# A nanobody against a TusA-family sulfurtransferase, edit by edit

The target is a sulfurtransferase TusA family protein from Ursidibacter, and the sequence used may be one domain of it: MDYQLDLTAYSCPLPLLITKRAIQQLNKGDCLLLKVSPYIIFSDFELLCQQQGDLSITQKANNKYEWLINKN

The starting nanobody, numbered sequentially from its first residue: QVQLQESGGGSVQAGGSLTLSCAASGYISDADIMGWFRQAPGKENEGVAAILFEIDLTTYADSVKGRFTISRDNAKDTVYLRMNSLKPEDTAIYYCASVKLDSRTLRFEFYWGQGTQVTVSS

Backbone model:
């Protein structure tokens, strides 16, 4: 399943918690596209994915405000 | 339908403390996240603190870290915001919000309270 989550709709500190809740629902093979605001820090989301396990996160090469999470 | 009622607002001098309460009609366990937001005159709505209910994970805006504490009481369907070391900059209408995930679509639904005024004088 391919999902999209627009985090620009939410003020700090919600984006991290919303993402934490959303990634708990991902199944193997799912992809979640995050749209992020400039104030959101990628390394915080990297840590989040590491703590959850079986997740990878990347920034798109041609759009630094779109981040892809894949459930492995 | 979740209905939210804030209380505990008021006026206090700088350095003082207040505790806000947010009572939810229905079980708090139906919410995924609850949080506190504020809006000062002429400024945008900003998040203050939030708690993810599954694991009681709390997060705070940088401007309030170390001064504010969010907590919950499932037995009373109530979430609290303890505010210490208050500053004039904390003056705002404070809103409680409840957030529920639709797990099929990964959309988040927000339910807002009416707001409670906090005024901090120097």
């Amino acid at each position: 399943m391919d999902y999209q989550l627009d985090l620009t709709a939410y003020s700090c500190p919600l984006p991290l918690l919303i993402t934490k809740r959303a990634i708990q629902q991902l199944n193997k093979g799912d992809c979640l596209l995050l749209k992020v605001s400039p104030y959101i820090i990628f390394s915080d989301f990297e840590l989040l994915c590491q703590q959850q396990g079986d997740l990878s996160i990347t920034q798109k090469a041609n759009n630094k405000y779109e981040w892809l999470i894949n459930k492995n | 339908q979740v209905q939210l009622q804030e209380s505990g607002g008021g006026s206090v001098q700088a350095g003082g403390s207040l505790t806000l309460s947010c009572a939810a009609s229905g079980y708090i366990s139906d919410a995924d996240i609850m949080g506190w937001f504020r809006q000062a005159p002429g400024k945008e709505n900003e998040g203050v603190a939030a708690i993810l209910f599954e694991i009681d994970l709390t997060t705070y805006a940088d401007s309030v870290k170390g001064r504010f504490t969010i907590s919950r009481d499932n037995a009373k369907d109530t979430v609290y915001l303890r505010m210490n070391s208050l500053k004039p900059e904390d003056t705002a209408i404070y809103y409680c919000a409840s957030v529920k995930l639709d797990s099929r679509t990964l959309r988040f639904e927000f339910y807002w309270g009416q707001g409670t005024q906090v005024t901090v004088s120097s």

Everything here is computed, structures and outcomes alike: each verdict comes from a structure prediction model's view of the interface, not from a laboratory measurement.

## 1. I33Y and L106W

This variant makes two edits, I33Y in CDR1 and L106W in CDR3. Predicted affinity falls a long way, so the working design remains the starting nanobody. There, I33 rests against the target's L17 and I18, while L106 covers the target's Y3 and Q25. With both edits in place the model finds no placement it trusts, so the new contacts can't be read. Both new side chains are larger and aromatic, and one or both may be too bulky for their sites.

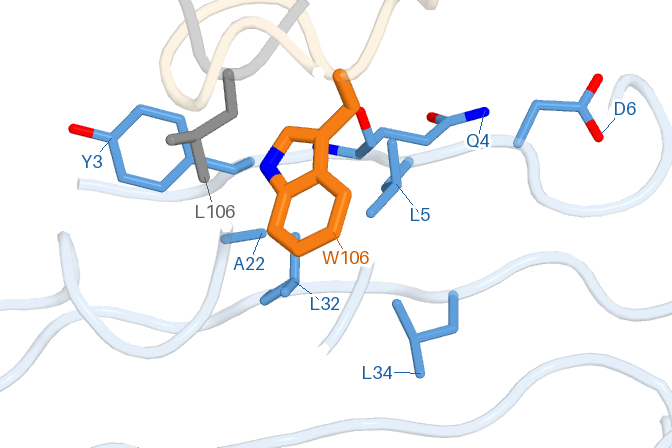
Close-up of L106W laid onto the earlier design's pose (old side chain gray, new one orange, target blue), with the target's Y3, Q4, L5 and A22 among the residues drawn. Only one of the repeated predictions is pictured each time, with dashes for its possible hydrogen bonds; the description keeps to bonds found in a majority of the models.

## 2. D32E and T59H

The edits are D32E in CDR1 and T59H in CDR2. The modelled interface deteriorates, and the working design is unchanged. D32 forms a salt bridge with the target's R21; E32 has the same charge but makes no lasting contact. T59 hydrogen-bonds through its side chain to the backbone of the target's P13 and touches P13 and L17. H59 keeps the touch and loses the hydrogen bond. Glutamate is one carbon longer than aspartate, so length as well as charge probably matters at 32, though the two losses can't be separated.

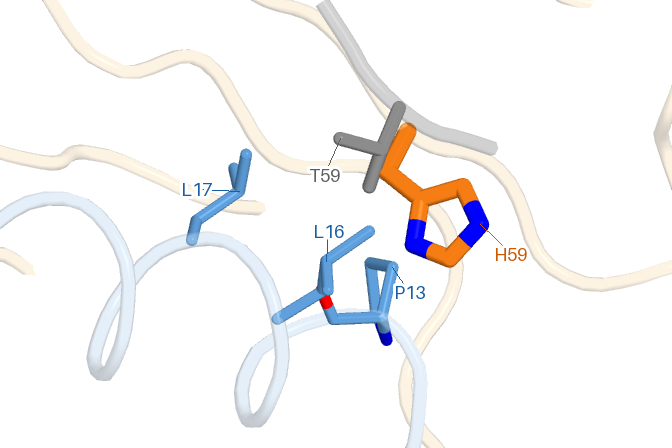
Close-up of T59H beside the target's P13, L16 and L17.

## 3. D32V and A50T

D32V in CDR1 is paired here with A50T in CDR2. Computed binding goes down sharply; the working design stays. D32 again starts from its salt bridge with the target's R21, and A50 sits lightly against the target's P13, L14 and L17. The model offers no reliable pose for the variant. Valine has no charge to offer an arginine, which is a likely part of the problem, but the effect of A50T is not isolated.

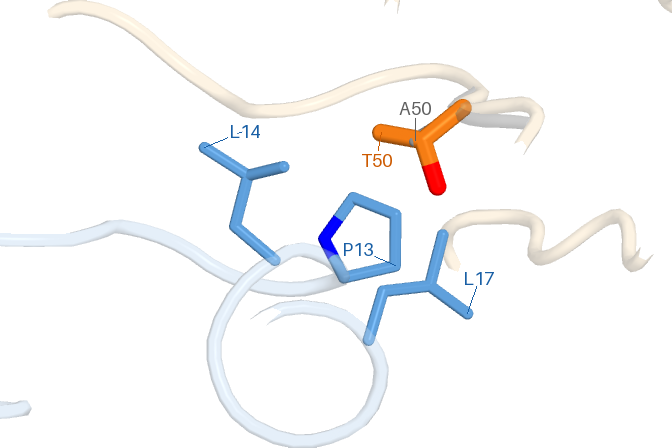
Close-up of A50T laid onto the earlier design's pose, near the target's P13, L14 and L17.

## 4. S29D and K100I

Here S29D in CDR1 joins K100I in CDR3. The modelled interface holds level, and the edits are not carried forward. Neither S29 nor K100 has a lasting contact with the target, and neither do D29 and I100. Although both edits alter charge, they do so away from the modelled contacts, which fits the flat result.

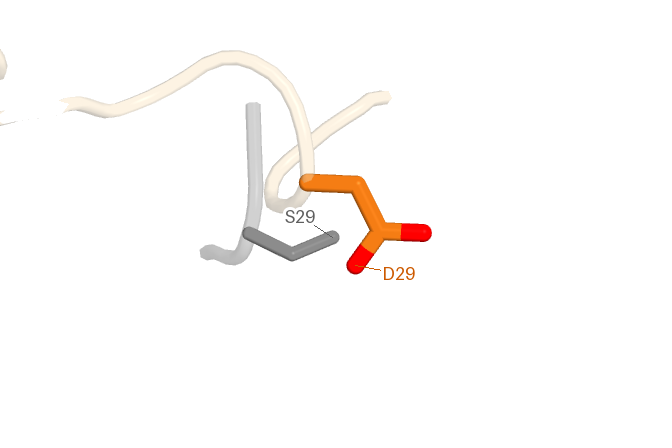
Close-up of S29D, with no target residue close enough to be drawn.

## 5. I55L and L101G

The variant carries I55L in CDR2 and L101G in CDR3. Predicted affinity drops heavily, leaving the working design as it was. I55 only grazes the target's K20, whereas L101 lies against the target's R21 and Q25. No dependable pose emerges for the variant. Glycine has no side chain with which to replace leucine's contacts, so L101G is the likelier source of harm, but I55L was not tested alone.

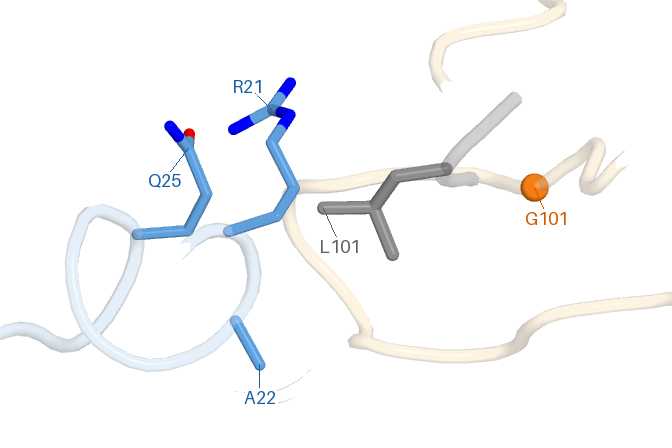
Close-up of L101G near the target's R21, A22 and Q25.

## 6. E54D and V99I

Two conservative edits come together: E54D in CDR2 and V99I in CDR3. Computed binding goes up, and both edits enter the working design. E54 hydrogen-bonds to the target's Q24, and D54 does the same with a shorter side chain. V99 has no lasting contact, while I99 reaches the target's L14. The extra hydrophobic contact from the larger isoleucine may help, but the trial does not say how the gain divides between the edits.

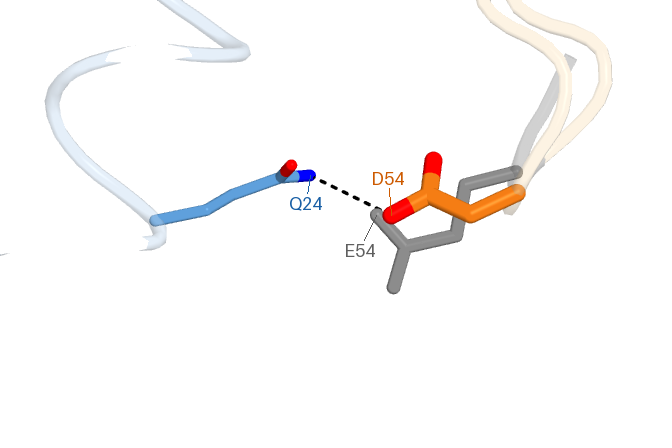
Close-up of E54D beside the target's Q24.

## 7. D32N and S103G

This time the edits are D32N in CDR1 and S103G in CDR3. The modelled interface gets worse, so neither is kept. N32 loses the salt bridge and the packing on the target's R21, and G103 loses the contact S103 makes with the target's Q25. L52 also lets go of R21. A new hydrogen bond from the backbone of the binder's A31 to R21 does not make up the difference. Asparagine is close to aspartate in size but neutral, which suggests that the negative charge matters here.

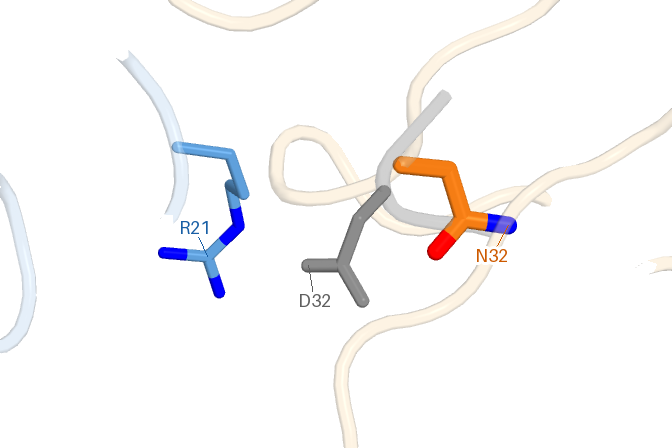
Close-up of D32N beside the target's R21.

## 8. L101H and L106I

Both edits, L101H and L106I, fall in CDR3. Predicted affinity falls steeply, and the working design keeps its two leucines. H101 still covers the target's R21 and Q25. I106 keeps the target's Y3 but exchanges Q25 for L5. Elsewhere, D32 loses its salt bridge with R21, while A31, L57 and F108 each gain a contact. Losing that charge pairing is a plausible contributor; which edit disturbs it remains open.

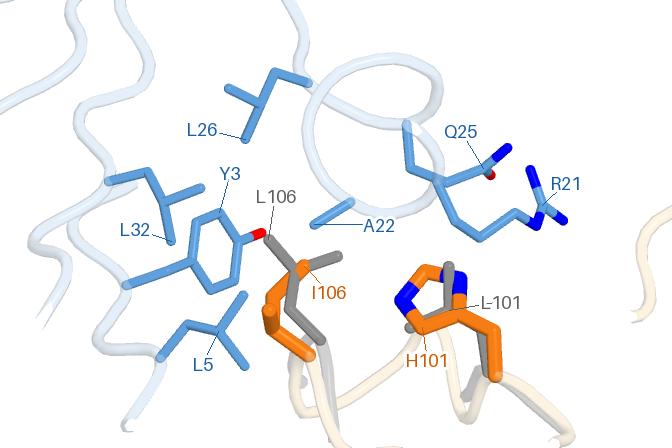
Close-up of L101H and L106I, with the target's Y3, L5, R21 and Q25 among the residues drawn.

## 9. I55D and F108V

I55D in CDR2 is tried with F108V in CDR3. Computed binding is essentially unchanged, and the working design stands. D55 gains a salt bridge with the target's K20, where I55 had only a glancing contact. F108 spans the target's L5, I18, R21 and A22; the smaller V108 touches just Y10 and I18. L101 and S103 also leave Q25, while L57 gains K20 and L101 and L106 gain A22. The new charge pair may offset the lost aromatic surface, making this a trade, not proof that either edit is neutral.

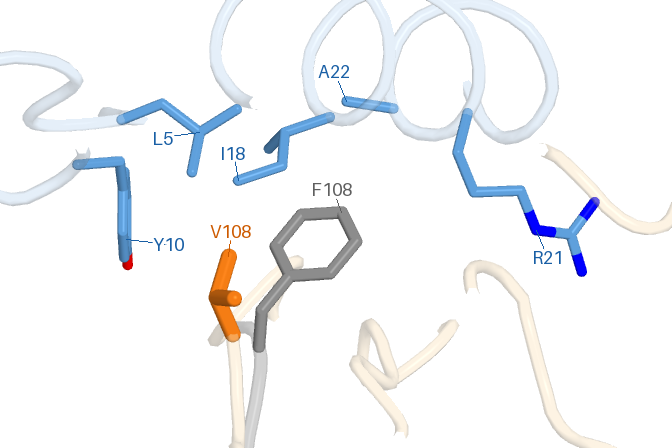
Close-up of F108V near the target's L5, Y10, I18, R21 and A22.

## 10. L57M and L106M

Methionine replaces leucine twice, as L57M in CDR2 and L106M in CDR3. The modelled interface improves, and the working design takes on both edits. L57 touches only the target's L17; M57 also reaches L16 and K20. M106 keeps Y3 and Q25 and adds A22. The one loss is L52's contact with L17. Methionine's long, flexible, unbranched side chain probably suits this spread of contacts, though the share owed to each edit is unknown.

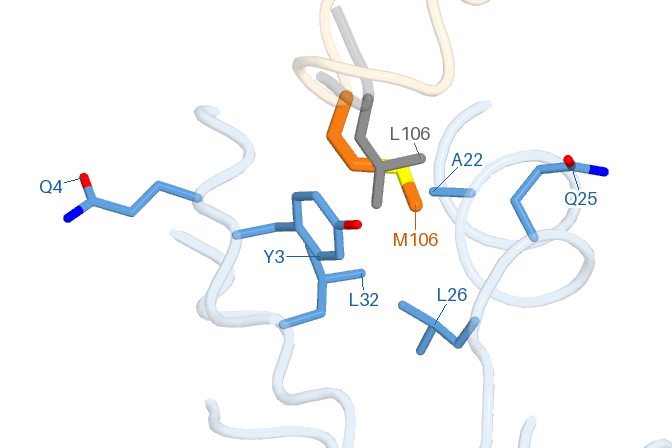
Close-up of L106M, with the target's Y3, A22 and Q25 among the residues drawn.

## 11. D32Y and T59L

The edits are D32Y in CDR1 and T59L in CDR2. Computed binding goes down by a wide margin, and the working design is retained. Y32 has no lasting contact with the target. L59 gains the target's L16 alongside P13 and L17 but gives up the hydrogen bond to P13's backbone. D54 moves from its hydrogen bond with Q24 to a salt bridge with R21, yet the result is still poor. More greasy contact at 59 evidently does not rescue the pair, perhaps because leucine cannot replace threonine's polar group.

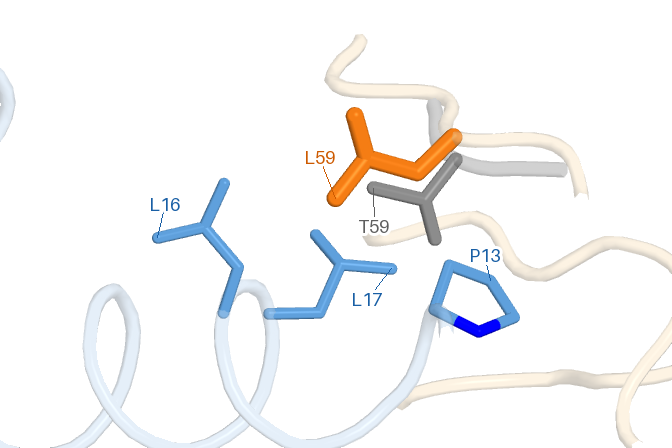
Close-up of T59L beside the target's P13, L16 and L17.

## 12. I33L and M106V

I33L in CDR1 and M106V in CDR3 make up this variant. Predicted affinity sinks far below that of the working design, which remains in place. L33 keeps the target's L17 but swaps I18 for P13, and V106 loses all three of M106's contacts: Y3, A22 and Q25. The whole pose shifts, and D32 and L52 both come away from R21. Valine is shorter than methionine, which may explain the empty contact at 106, but the shift prevents blaming one edit.

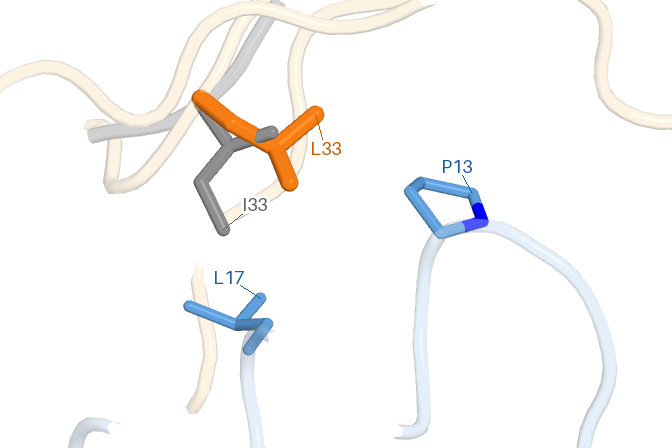
Close-up of I33L, the old binder laid onto the new pose, near the target's P13 and L17.

## 13. I99L and F110L

Two CDR3 edits are combined, I99L and F110L. The modelled interface comes out about even, so the working design does not change. L99 keeps the target's L14 and adds Y10 and I18. L110 loses the contacts F110 makes with Y10 and L14. L52 regains L17, while F108 gives up A22. The broader contact at 99 may compensate for the smaller, non-aromatic side chain at 110.

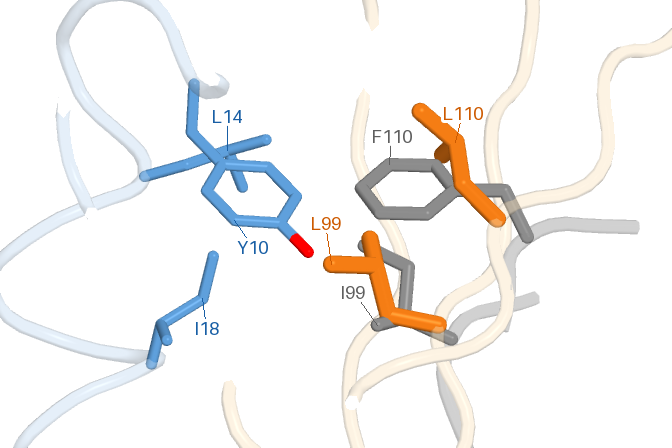
Close-up of I99L and F110L near the target's Y10, L14 and I18.

## 14. F53L and T58I

This variant changes two CDR2 positions, F53L and T58I. Computed binding rises, and both edits join the working design. Neither position has a lasting contact with the target before or after, so the contacts do not explain the gain. An indirect effect within the nanobody is possible, but nothing here demonstrates one.

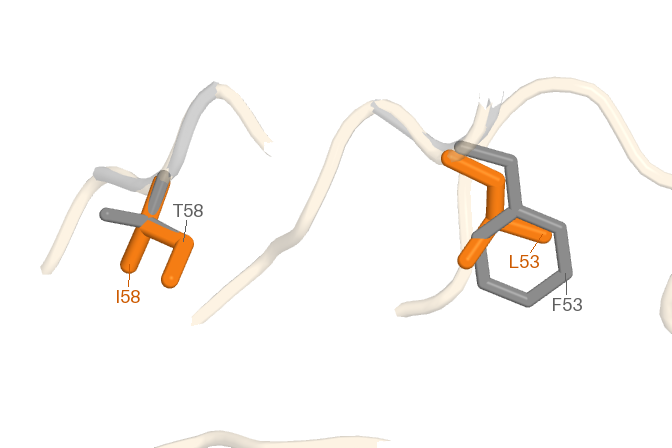
Close-up of F53L and T58I, with no target residue close enough to be drawn.

## 15. L101I and F110Y

L101I and F110Y both lie in CDR3. The modelled interface weakens, and the working design is kept. I101 holds on to the target's R21 but loses Q25. Y110 retains F110's contacts with Y10 and L14, now with an added hydroxyl. The missing Q25 contact points towards L101I as a contributor; leucine and isoleucine are equally greasy, so side-chain shape may count at 101.

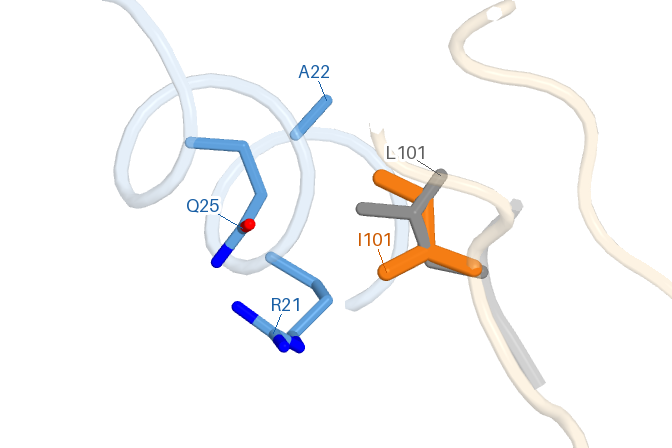
Close-up of L101I near the target's R21, A22 and Q25.

## 16. L52F and F110L

L52F in CDR2 is combined with F110L in CDR3. Predicted affinity plunges, and the edits are left behind. L52 touches the target's K20 and R21; F52 keeps K20, gains L16 and L17, and loses R21. L110 again makes no lasting contact. The pose moves, taking D32 off R21 and F37 off L14. The larger aromatic ring at 52 may force part of that movement, since F110L was also present in a variant that held level.

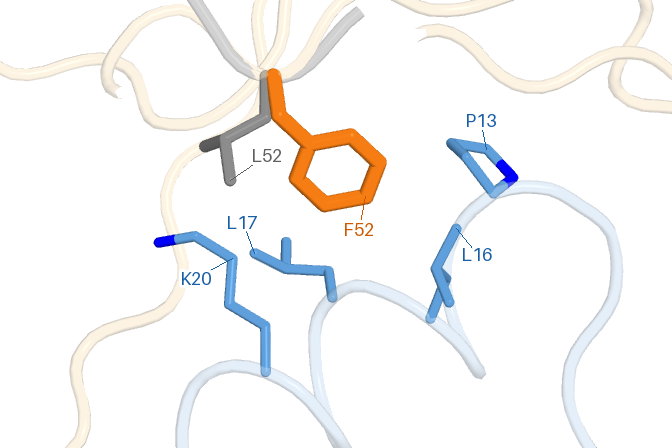
Close-up of L52F, the old binder laid onto the new pose, near the target's P13, L16, L17 and K20.

## 17. A50L and F108L

The pair is A50L in CDR2 and F108L in CDR3. Computed binding slips clearly, and the working design stays put. L50 makes firmer contact with the target's P13 and L14 than A50 does. L108 loses L5 and R21, keeping I18 and adding Y10. Meanwhile, G47's backbone hydrogen bond to S11 disappears, as does F37's contact with L14. The bulk added at 50 may disturb these neighbouring contacts, but the smaller side chain at 108 could also contribute.

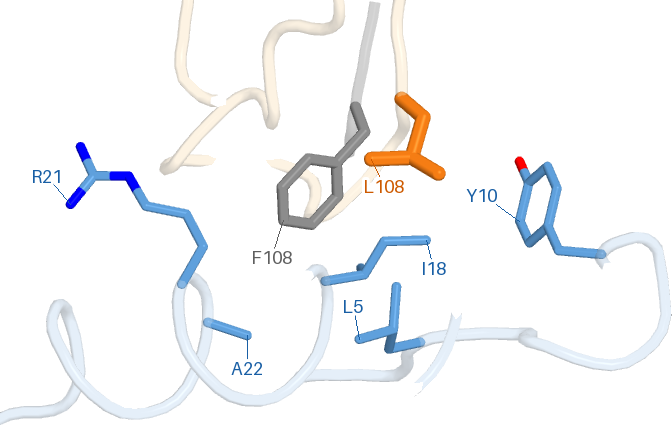
Close-up of F108L near the target's L5, Y10, I18, R21 and A22.

## 18. L52G and F108Y

The edits are L52G in CDR2 and F108Y in CDR3. The modelled interface deteriorates badly, so the working design is untouched. G52 gives up L52's contacts with the target's K20 and R21, keeping only a faint touch on L17. Y108 preserves F108's contacts and adds a hydrogen bond to I18's backbone. D54 loses its hydrogen bond to Q24, and T59 loses L17. Removing the side chain at 52 is a likely cause, with F108Y's own effect unresolved.

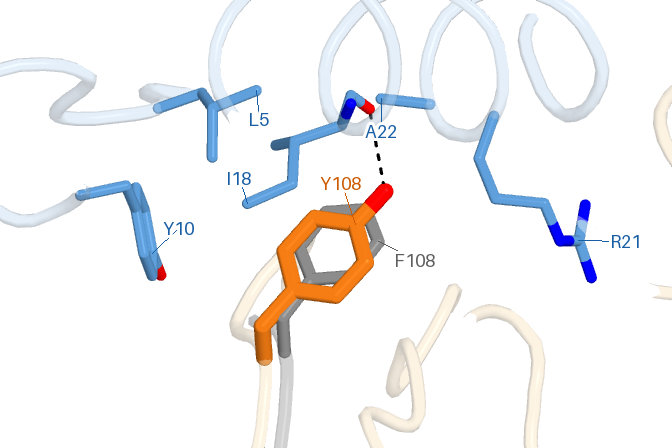
Close-up of F108Y near the target's L5, Y10, I18, R21 and A22.

## The overall best design

The best design carries E54D, V99I, L57M, L106M, F53L and T58I. Its predicted affinity is far above the starting nanobody's, and its modelled interface is confident: QVQLQESGGGSVQAGGSLTLSCAASGYISDADIMGWFRQAPGKENEGVAAILLDIDMITYADSVKGRFTISRDNAKDTVYLRMNSLKPEDTAIYYCASIKLDSRTMRFEFYWGQGTQVTVSS

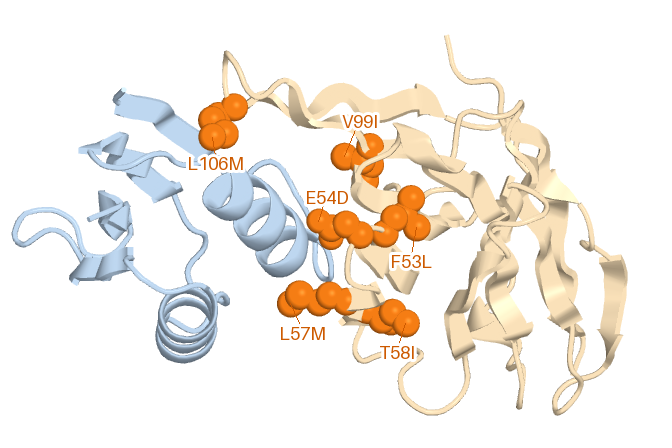
The whole final complex, target pale blue and binder pale orange, with the side chains that differ from the start as orange spheres.

## What this target wants from a binder

The predictions favor an acidic side chain facing the target's R21. D32 fills that role, and glutamate, valine, asparagine and tyrosine all came with losses, though always alongside another edit. Nearby, D54 serves Q24 as a short acidic partner.

Around that charge, the target wants well-fitted hydrophobic side chains. Leucine is favored at 52 and 101: every replacement tried there accompanied a decline. I33 also looks worth keeping, although both of its replacements were tested with changes at 106. At 57 and 106, methionine is the favored choice; tryptophan, isoleucine and valine at 106 all appeared in much weaker variants. Isoleucine at 99 adds contact with L14, and leucine there may serve as well.

Keep T59 for its hydrogen bond to P13's backbone, and keep position 50 small, remembering that the evidence for both comes from paired edits. Phenylalanine remains the safer choice at 108 and 110, but the level results with F108V and F110L make those preferences less certain.

Avoid removing side chains at contact positions, adding bulk where the fit is close, or assuming that one new contact will repay several lost ones. Finally, leave room for edits away from the interface: F53L and T58I came with a predicted gain that the contacts cannot explain.